Researcher: The target is ketopantoate hydroxymethyltransferase from Bacillales: MITSHYLNEMATFTRGKVQKVVLNGSYEITGFQIKEVSEEELIMQYMVPNGSVAEITLLELKDSADQVISTNVVNVPITADSLLLHTIKLLEG

The starting nanobody, numbered sequentially along its chain, is: QVQLQESGGGLVQAGDSLRLSCAASGRTDSAYYMGWFRQAPGKEREFVAGIRWRRGITHYADFVKGRFTISRDNVKNTVYLQMNSLKPEDTAVYYCAADVESIYGTNEGLYDYWGQGTQVTVSS

Predicted complex (target, then binder):
């Protein structure tokens, strides 16, 4: 079993890599209100503004080299500014 | 399947307090984020408060910060909304919602499971 200490270090590494959120392959968000590690989780908070997209269908986290860190397929209509809280839990397996 | 049941609504006077409860049943082995939304007549449903089940980390809408407190009871799988210093503007149907995925927040479209709602009426 990977120890909690090293899962925390992996989460910390991932925090350092996350540069932006990309919605539907094109709309980018680079401002994170929160980007923190707590135990083995990376916790992020960011705003999806009204007018950015009509609906989120694909949500990606990307690094500075435009490599995808994580992908979520969702169905979230955006009719007002929407605060998103996004967690990544590092797990063995 | 998660099933949610709100309780604790009612008619109160401005300045009073009220505590809402949301009991969750069904599948309980997932990570939960549970939230309260409200909808006044003719208004859109809006986020009030939410709590991340695992760490008890809370989030509040700006309009209720300082007056409302969200909490949880892990044994009963119940979330509470303590509402203090109620104003007539707080009159609404209050809905409990749950999200079992890794993305949650103030947008109601993020939540998969909803209760039926409980009416809170605050008279002046």
């Amino acid at each position: 079993m990977i120890t909690s200490h090293y899962l925390n270090e992996m989460a910390t590494f991932t925090r350092g890599k996350v540069q932006k959120v990309v919605l539907n392959g094109s709309y980018e968000i680079t401002g994170f209100q929160i980007k923190e590690v707590s135990e083995e989780e990376l916790i992020m908070q960011y705003m999806v503004p009204n007018g950015s997209v009509a609906e989120i269908t694909l949500l990606e986290l990307k690094d500075s080299a435009d490599q995808v860190i994580s992908t979520n397929v969702v169905n979230v209509p955006i009719t007002a500014d929407s605060l998103l809280l996004h967690t990544i839990k590092l797990l063995e397996g | 399947q998660v099933q949610l049941q709100e309780s604790g609504g009612g008619l109160v006077q401005a300045g009073d307090s009220l505590r809402l409860s949301c009991a969750a049943s069904g599948r309980t082995d997932s990570a939960y984020y549970m939230g309260w939304f409200r909808q006044a007549p003719g208004k859109e449903r809006e986020f009030v408060a939410g709590i991340r089940w695992r760490r008890g980390i809370t989030h509040y809408a700006d309009f209720v910060k300082g007056r409302f407190t969200i909490s949880r009871d892990n044994v009963k799988n119940t979330v509470y909304l303590q509402m203090n210093s109620l104003k007539p503007e707080d009159t609404a149907v209050y809905y409990c919602a749950a999200d079992v995925e890794s993305i949650y927040g103030t947008n109601e479209g993020l939540y998969d499971y909803w209760g039926q709602g409980t009416q809170v009426t605050v008279s002046s």

Modeller: All structures and binding outcomes here are computed, with no affinity measurements behind them.

Researcher: The first round makes R52->Y in the binder's CDR2 and Y104->T in CDR3. What happens?

Modeller: The pair far outperforms the start in silico and becomes the working design. Binder R52 forms a salt bridge with target E41; Y52 hydrogen-bonds to it instead and lies against target E41, L85 and T87. Binder T104 keeps the backbone pairing with target L85 but gives up contact with T87. Tyrosine at 52 may suit this mixed polar and hydrophobic surface, though the credit belongs to both edits together.

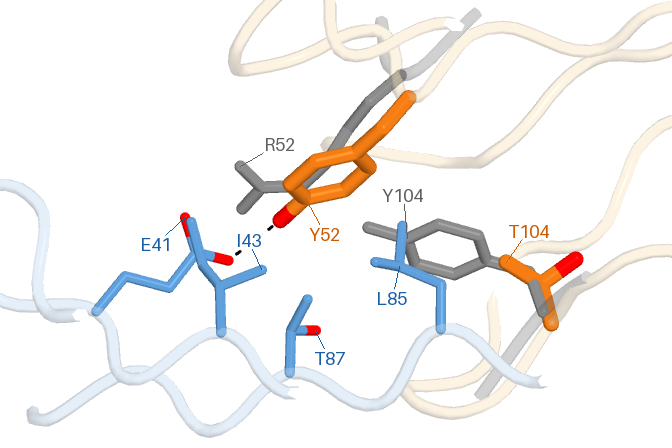
R52->Y and Y104->T beside target E41, I43, L85 and T87, with old side chains gray, new ones orange and target residues blue. Dashes in these pictures mark polar contacts in a single prediction; the discussion ignores those that don't recur across predictions.

Researcher: What about I103->Y with T106->A, both in CDR3?

Modeller: They are predicted to diminish binding sharply and are dropped. Binder I103 sits against target L59, N72, L84 and H86, while binder T106 hydrogen-bonds to target L83's backbone through both its backbone and side chain. The variant has no reliable modelled placement, so I can only infer that tyrosine fits poorly or the missing threonine hydroxyl matters.

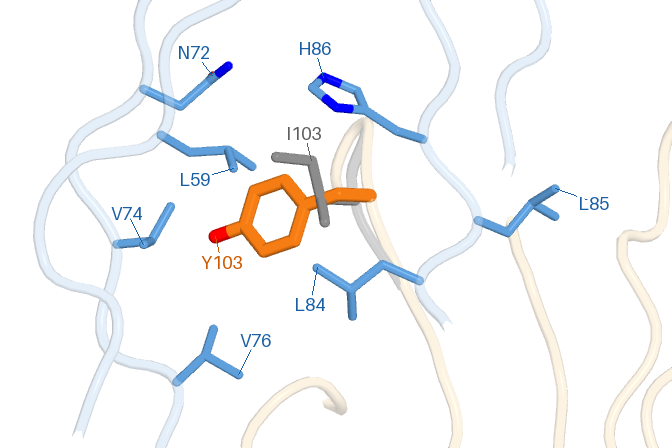
I103->Y among target L59, N72, L84 and H86.

Researcher: How do R54->G in CDR2 and S102->Y in CDR3 fare?

Modeller: The variant underperforms in silico, so the working design stands. Binder R54 forms salt bridges with target E40 and E41, despite lying near the positive K89; glycine makes no lasting contact. Binder Y102 keeps the backbone pairing with target T87 but loses serine's hydrogen bond to target N72. Either loss could contribute.

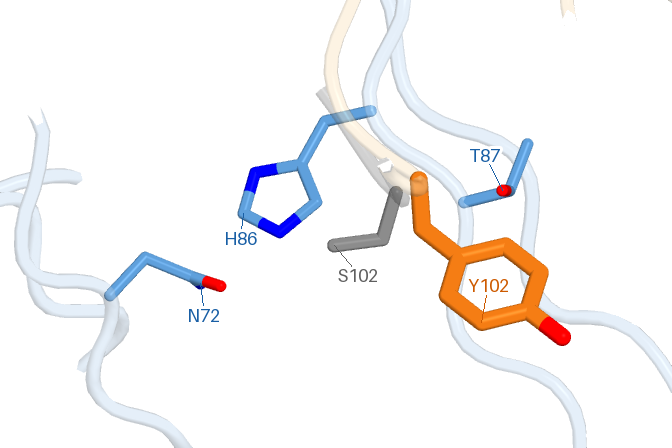
S102->Y near target N72, H86 and T87.

Researcher: And S102->D together with I103->F?

Modeller: This is predicted to diminish binding, and neither edit stays. Binder D102 also lacks the hydrogen bond to target N72. Binder F103 retains target L59, N72 and H86 but trades L84 for V74, suggesting that a flat ring sits differently here from branched isoleucine.

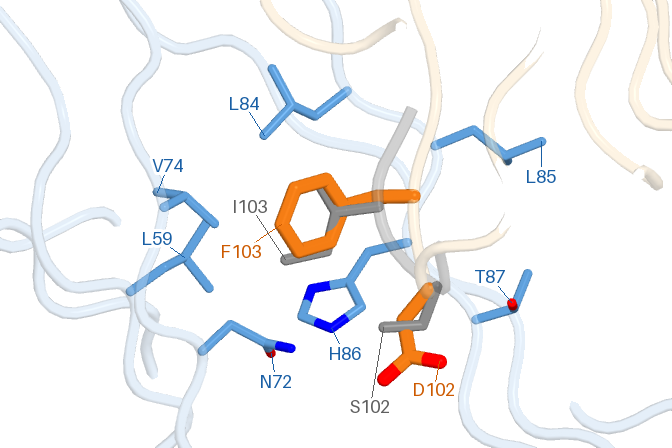
S102->D and I103->F with target L59, N72, V74, L84 and H86.

Researcher: What comes of Y33->R in CDR1 and D99->G in CDR3?

Modeller: They are predicted to boost binding, and both enter the working design. Binder position 33 exchanges packing against target L85 for a hydrogen bond to target T87, while binder S102 loses a hydrogen bond to that threonine. Neither residue at 99 steadily touches the target. Removing aspartate might help through charge or loop shape, but the contacts don't settle it.

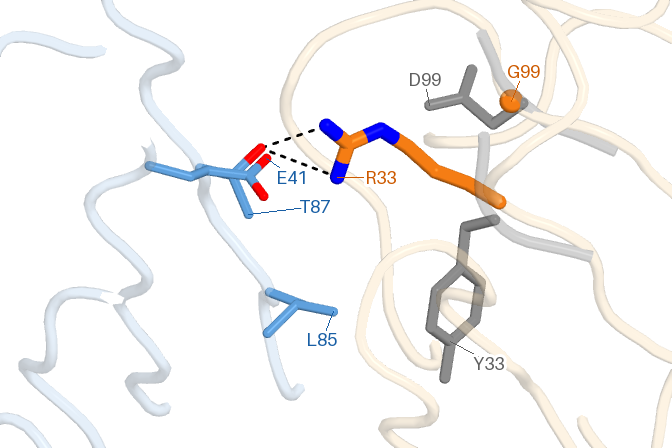
Y33->R and D99->G with target E41, L85 and T87.

Researcher: Next come T104->S and G105->L in CDR3.

Modeller: That combination underperforms by a wide margin in silico and is set aside. Binder T104 pairs its backbone with target L85, and binder G105 only grazes target L83 and L85. No dependable complex emerges for the variant. Threonine's branching may favor the extended backbone needed for pairing, or leucine may lack room where glycine sits.

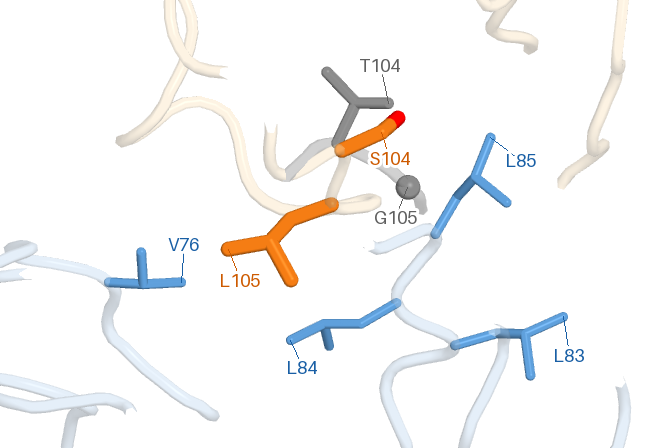
T104->S and G105->L beside target V76, L83, L84 and L85.

Researcher: What do I103->V and T106->K do?

Modeller: They are predicted to diminish binding greatly, leaving the working design unchanged. The variant's position on the target is too uncertain to read contacts. Valine might underfill isoleucine's place by target L59 and L84, while lysine replaces the short hydroxyl side chain that bonds to target L83's backbone with a long, charged one.

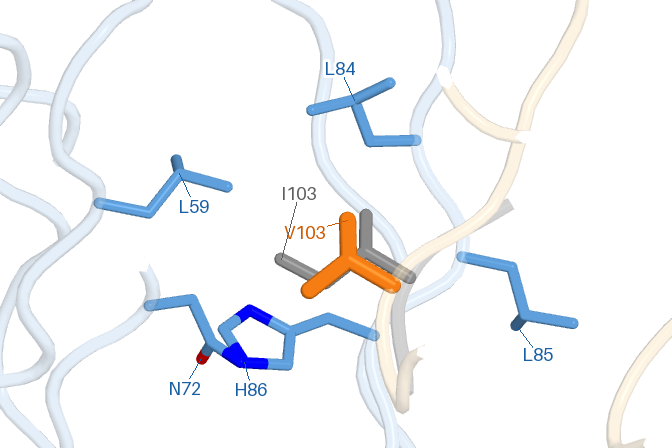
I103->V among target L59, N72, L84 and H86.

Researcher: How about R33->K and S102->L?

Modeller: In silico, the pair severely underperforms and is discarded. In the working design, binder R33 hydrogen-bonds to target T87 and binder S102 to target N72. Lysine keeps the charge with different bonding geometry, and leucine's side chain cannot hydrogen-bond. These are only possible causes, since the variant yields no trustworthy pose.

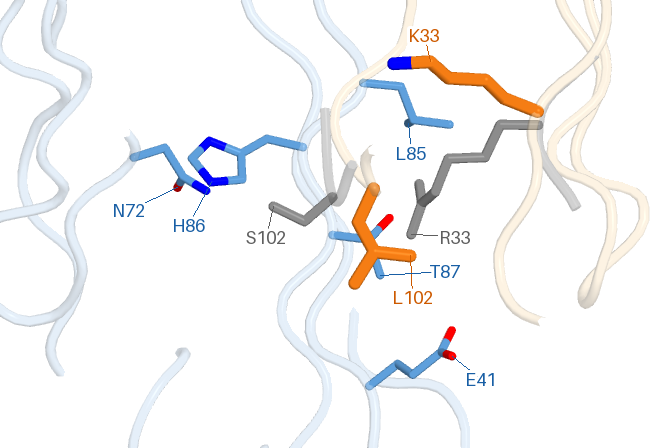
R33->K and S102->L with target E41, N72, L85 and T87.

Researcher: Suppose the edits are I57->T in CDR2 and G109->Q in CDR3.

Modeller: They are predicted to diminish binding steeply, so both are left out. Binder I57 rests against target L85, whereas the smaller, more polar threonine has no stable contact. Binder G109 skims target N75 and V76; glutamine reaches target P77. Binder R55 also loses its salt bridge to target E41. The new contact apparently cannot offset these losses, or the loop needs glycine's flexibility.

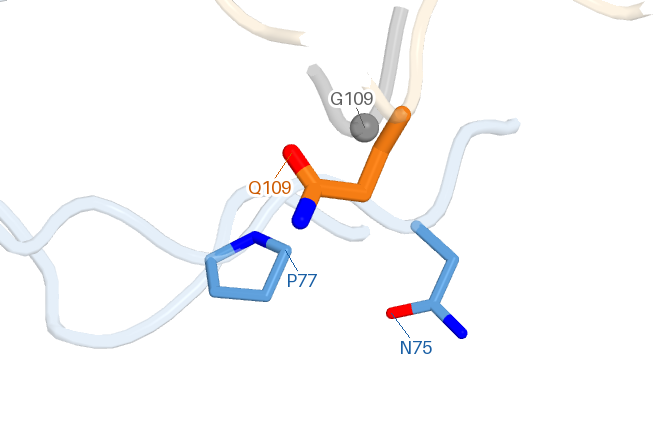
G109->Q near target N75 and P77.

Researcher: What is the result of I103->L with T106->S?

Modeller: It underperforms in silico and isn't kept. Binder L103 holds on to target L59, N72 and H86 but misses L84. Binder S106 preserves the hydrogen bonding to target L83 but loses the packing, plausibly for want of threonine's methyl group. A hydrogen bond from binder H59 to target Q45 also disappears. Side-chain shape seems to matter even when the chemistry is similar.

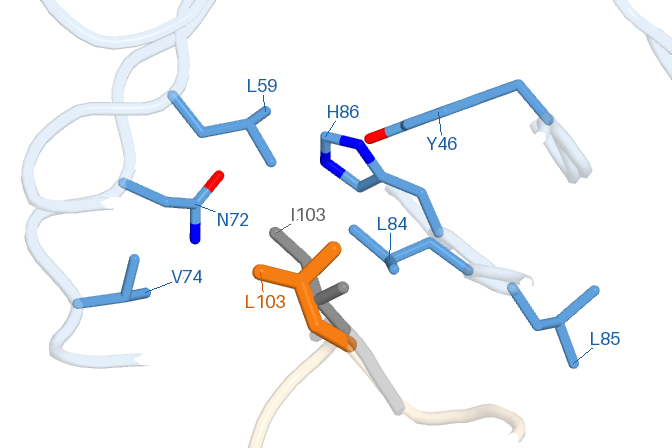
I103->L with target L59, N72, V74, L84 and H86.

Researcher: And Y52->R alongside G109->Y?

Modeller: Together they are predicted to diminish binding, so Y52 and G109 remain. Binder R52 regains its salt bridge with target E41 and touches target I43 and L85, but no longer T87. Binder Y109 lies against target V76 and P77. Among other shifts, binder R33 loses its bond to target T87 and binder R55 its bridge to target E41. The arginines at 52 and 55 might compete for that glutamate, though Y109 could also be responsible.

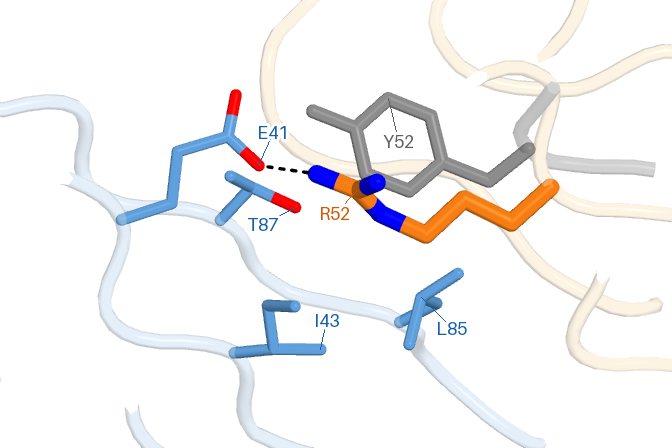
Y52->R beside target E41, I43, L85 and T87.

Researcher: Where do R54->S and T104->L lead?

Modeller: To a variant that heavily underperforms in silico and is not carried forward. It has no credible modelled arrangement on the target. Serine cannot replace binder R54's salt bridges with target E40 and E41, and leucine might disturb the backbone pairing with target L85, but both explanations are inferences.

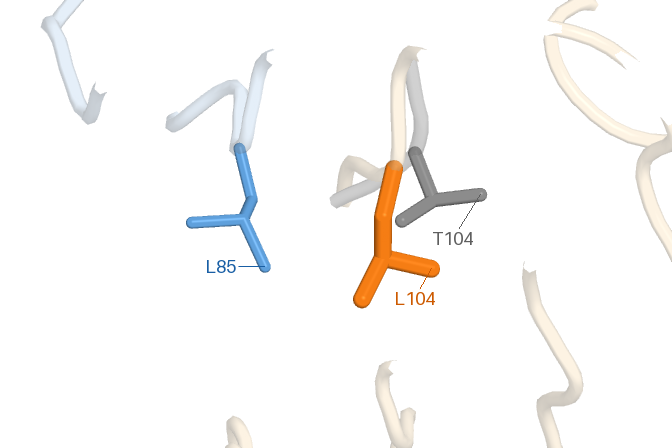
T104->L next to target L85.

Researcher: What about R33->Y with E101->G in CDR3?

Modeller: This outperforms the working design in silico and replaces it. Binder Y33 returns to target L85, giving up arginine's bond to target T87. Binder E101 has no persistent contact, and glycine just brushes target T87. Binder T104 gains a hydrogen bond to target L85's backbone, and binder N107 gains packing against target S82. Position 33 has now changed in both directions in improved variants, each time alongside an acid-to-glycine edit. That points toward the glycines, perhaps through a relaxed loop or less negative charge, without isolating them.

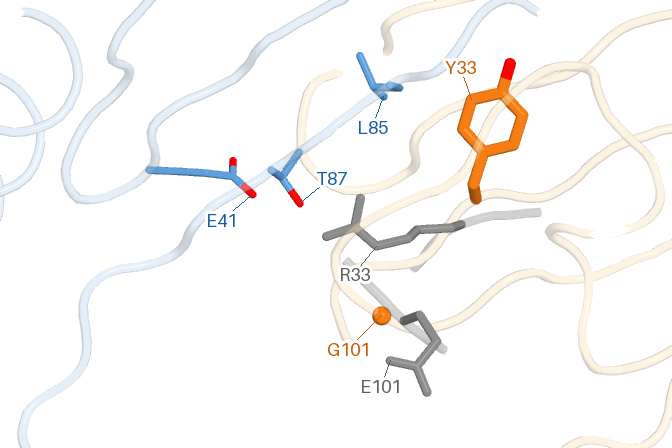
R33->Y and E101->G with target E41, L85 and T87.

Researcher: How does the design respond to Y52->F and T106->D?

Modeller: They are predicted to diminish binding drastically, and neither is adopted. Binder F52 still covers target L85 and T87 but, lacking the hydroxyl, loses its hydrogen bond and packing with target E41. Binder Y33 loses contact with target L85, and binder R55 shifts its packing from target S38 and I43 to E39 and E41. Binder D106 keeps threonine's contacts with target L83, though placing a charge against leucine may carry its own cost.

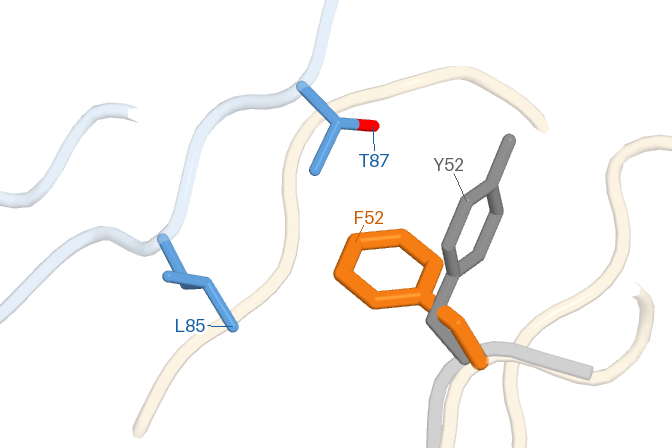
Y52->F near target L85 and T87, with the old binder laid onto the new pose.

Researcher: What follows from S102->K and N107->Y in CDR3?

Modeller: The variant greatly underperforms in silico, so the working design holds. Binder N107 hydrogen-bonds to target S82 and the backbone of P77; tyrosine leans on target V76 and P77 without those bonds. Binder K102 loses the bond to target N72, and binder R55 loses its bridge to target E41. Small polar groups seem better matched to these sites.

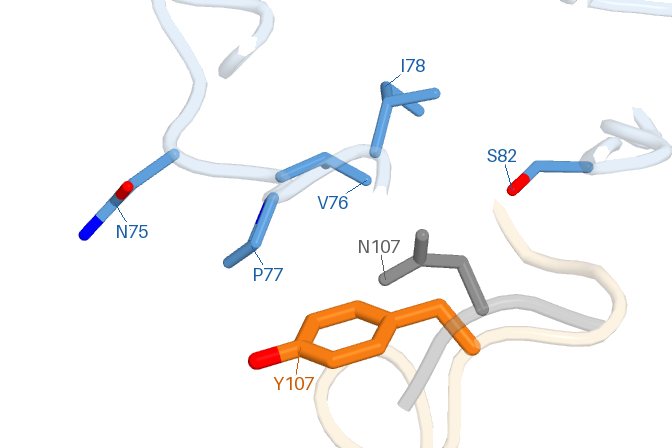
N107->Y among target N75, V76, P77, I78 and S82.

Researcher: And S102->R with I103->W?

Modeller: These are predicted to diminish binding strongly and are rejected. Binder R102 keeps the bond to target N72, so that bond alone is not enough. Binder W103 adds contact with target V74 and a hydrogen bond to H86, but loses L84. Binder T104's side chain releases target L85's backbone, and binder N107 leaves target V76. The added bulk may displace the loop.

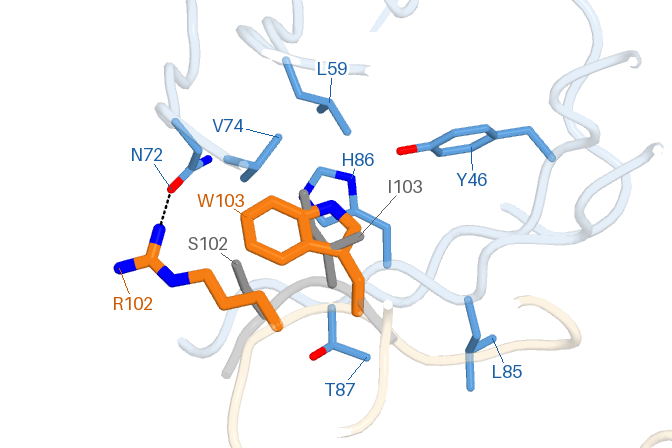
S102->R and I103->W with target L59, N72, V74, H86 and T87.

Researcher: Which design is best overall?

Modeller: The working design from round thirteen, which far outperforms the start in silico and has a confidently predicted interface. It carries R52->Y, D99->G, E101->G and Y104->T, with position 33 back at tyrosine: QVQLQESGGGLVQAGDSLRLSCAASGRTDSAYYMGWFRQAPGKEREFVAGIYWRRGITHYADFVKGRFTISRDNVKNTVYLQMNSLKPEDTAVYYCAAGVGSITGTNEGLYDYWGQGTQVTVSS

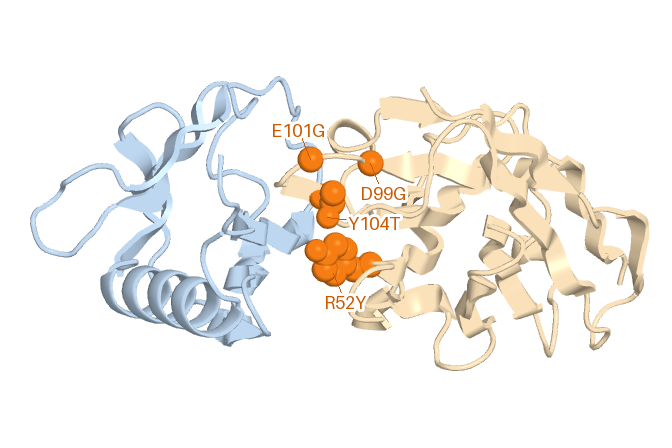
The whole final complex, target pale blue and binder pale orange, with side chains that differ from the start as orange spheres.

Researcher: What does this target want from a binder?

Modeller: The predictions favor a CDR3 that runs alongside a target strand, with the backbones of binder 102, 104 and 106 pairing with target T87, L85 and L83. Small hydroxyl side chains suit those positions: serine, threonine and threonine. Binder I103 fits against target L59, N72, L84 and H86, binder N107 supplies an amide for target P77 and S82, and binder L110, never varied, covers target V76 and L84. Glycines at binder 99 and 101 accompany predicted gains.

In CDR2, they favor Y52, whose ring covers target L85 and T87 while its hydroxyl reaches E41, and arginines at 54 and 55 facing the acidic target stretch E39 to E41. Binder I57 and, in CDR1, Y33 add hydrophobic packing.

They disfavor replacing binder I103, adding bulk or charge across 102 to 107, removing R54 and enlarging G109. Because the edits all come in pairs, each preference for a single position remains an inference.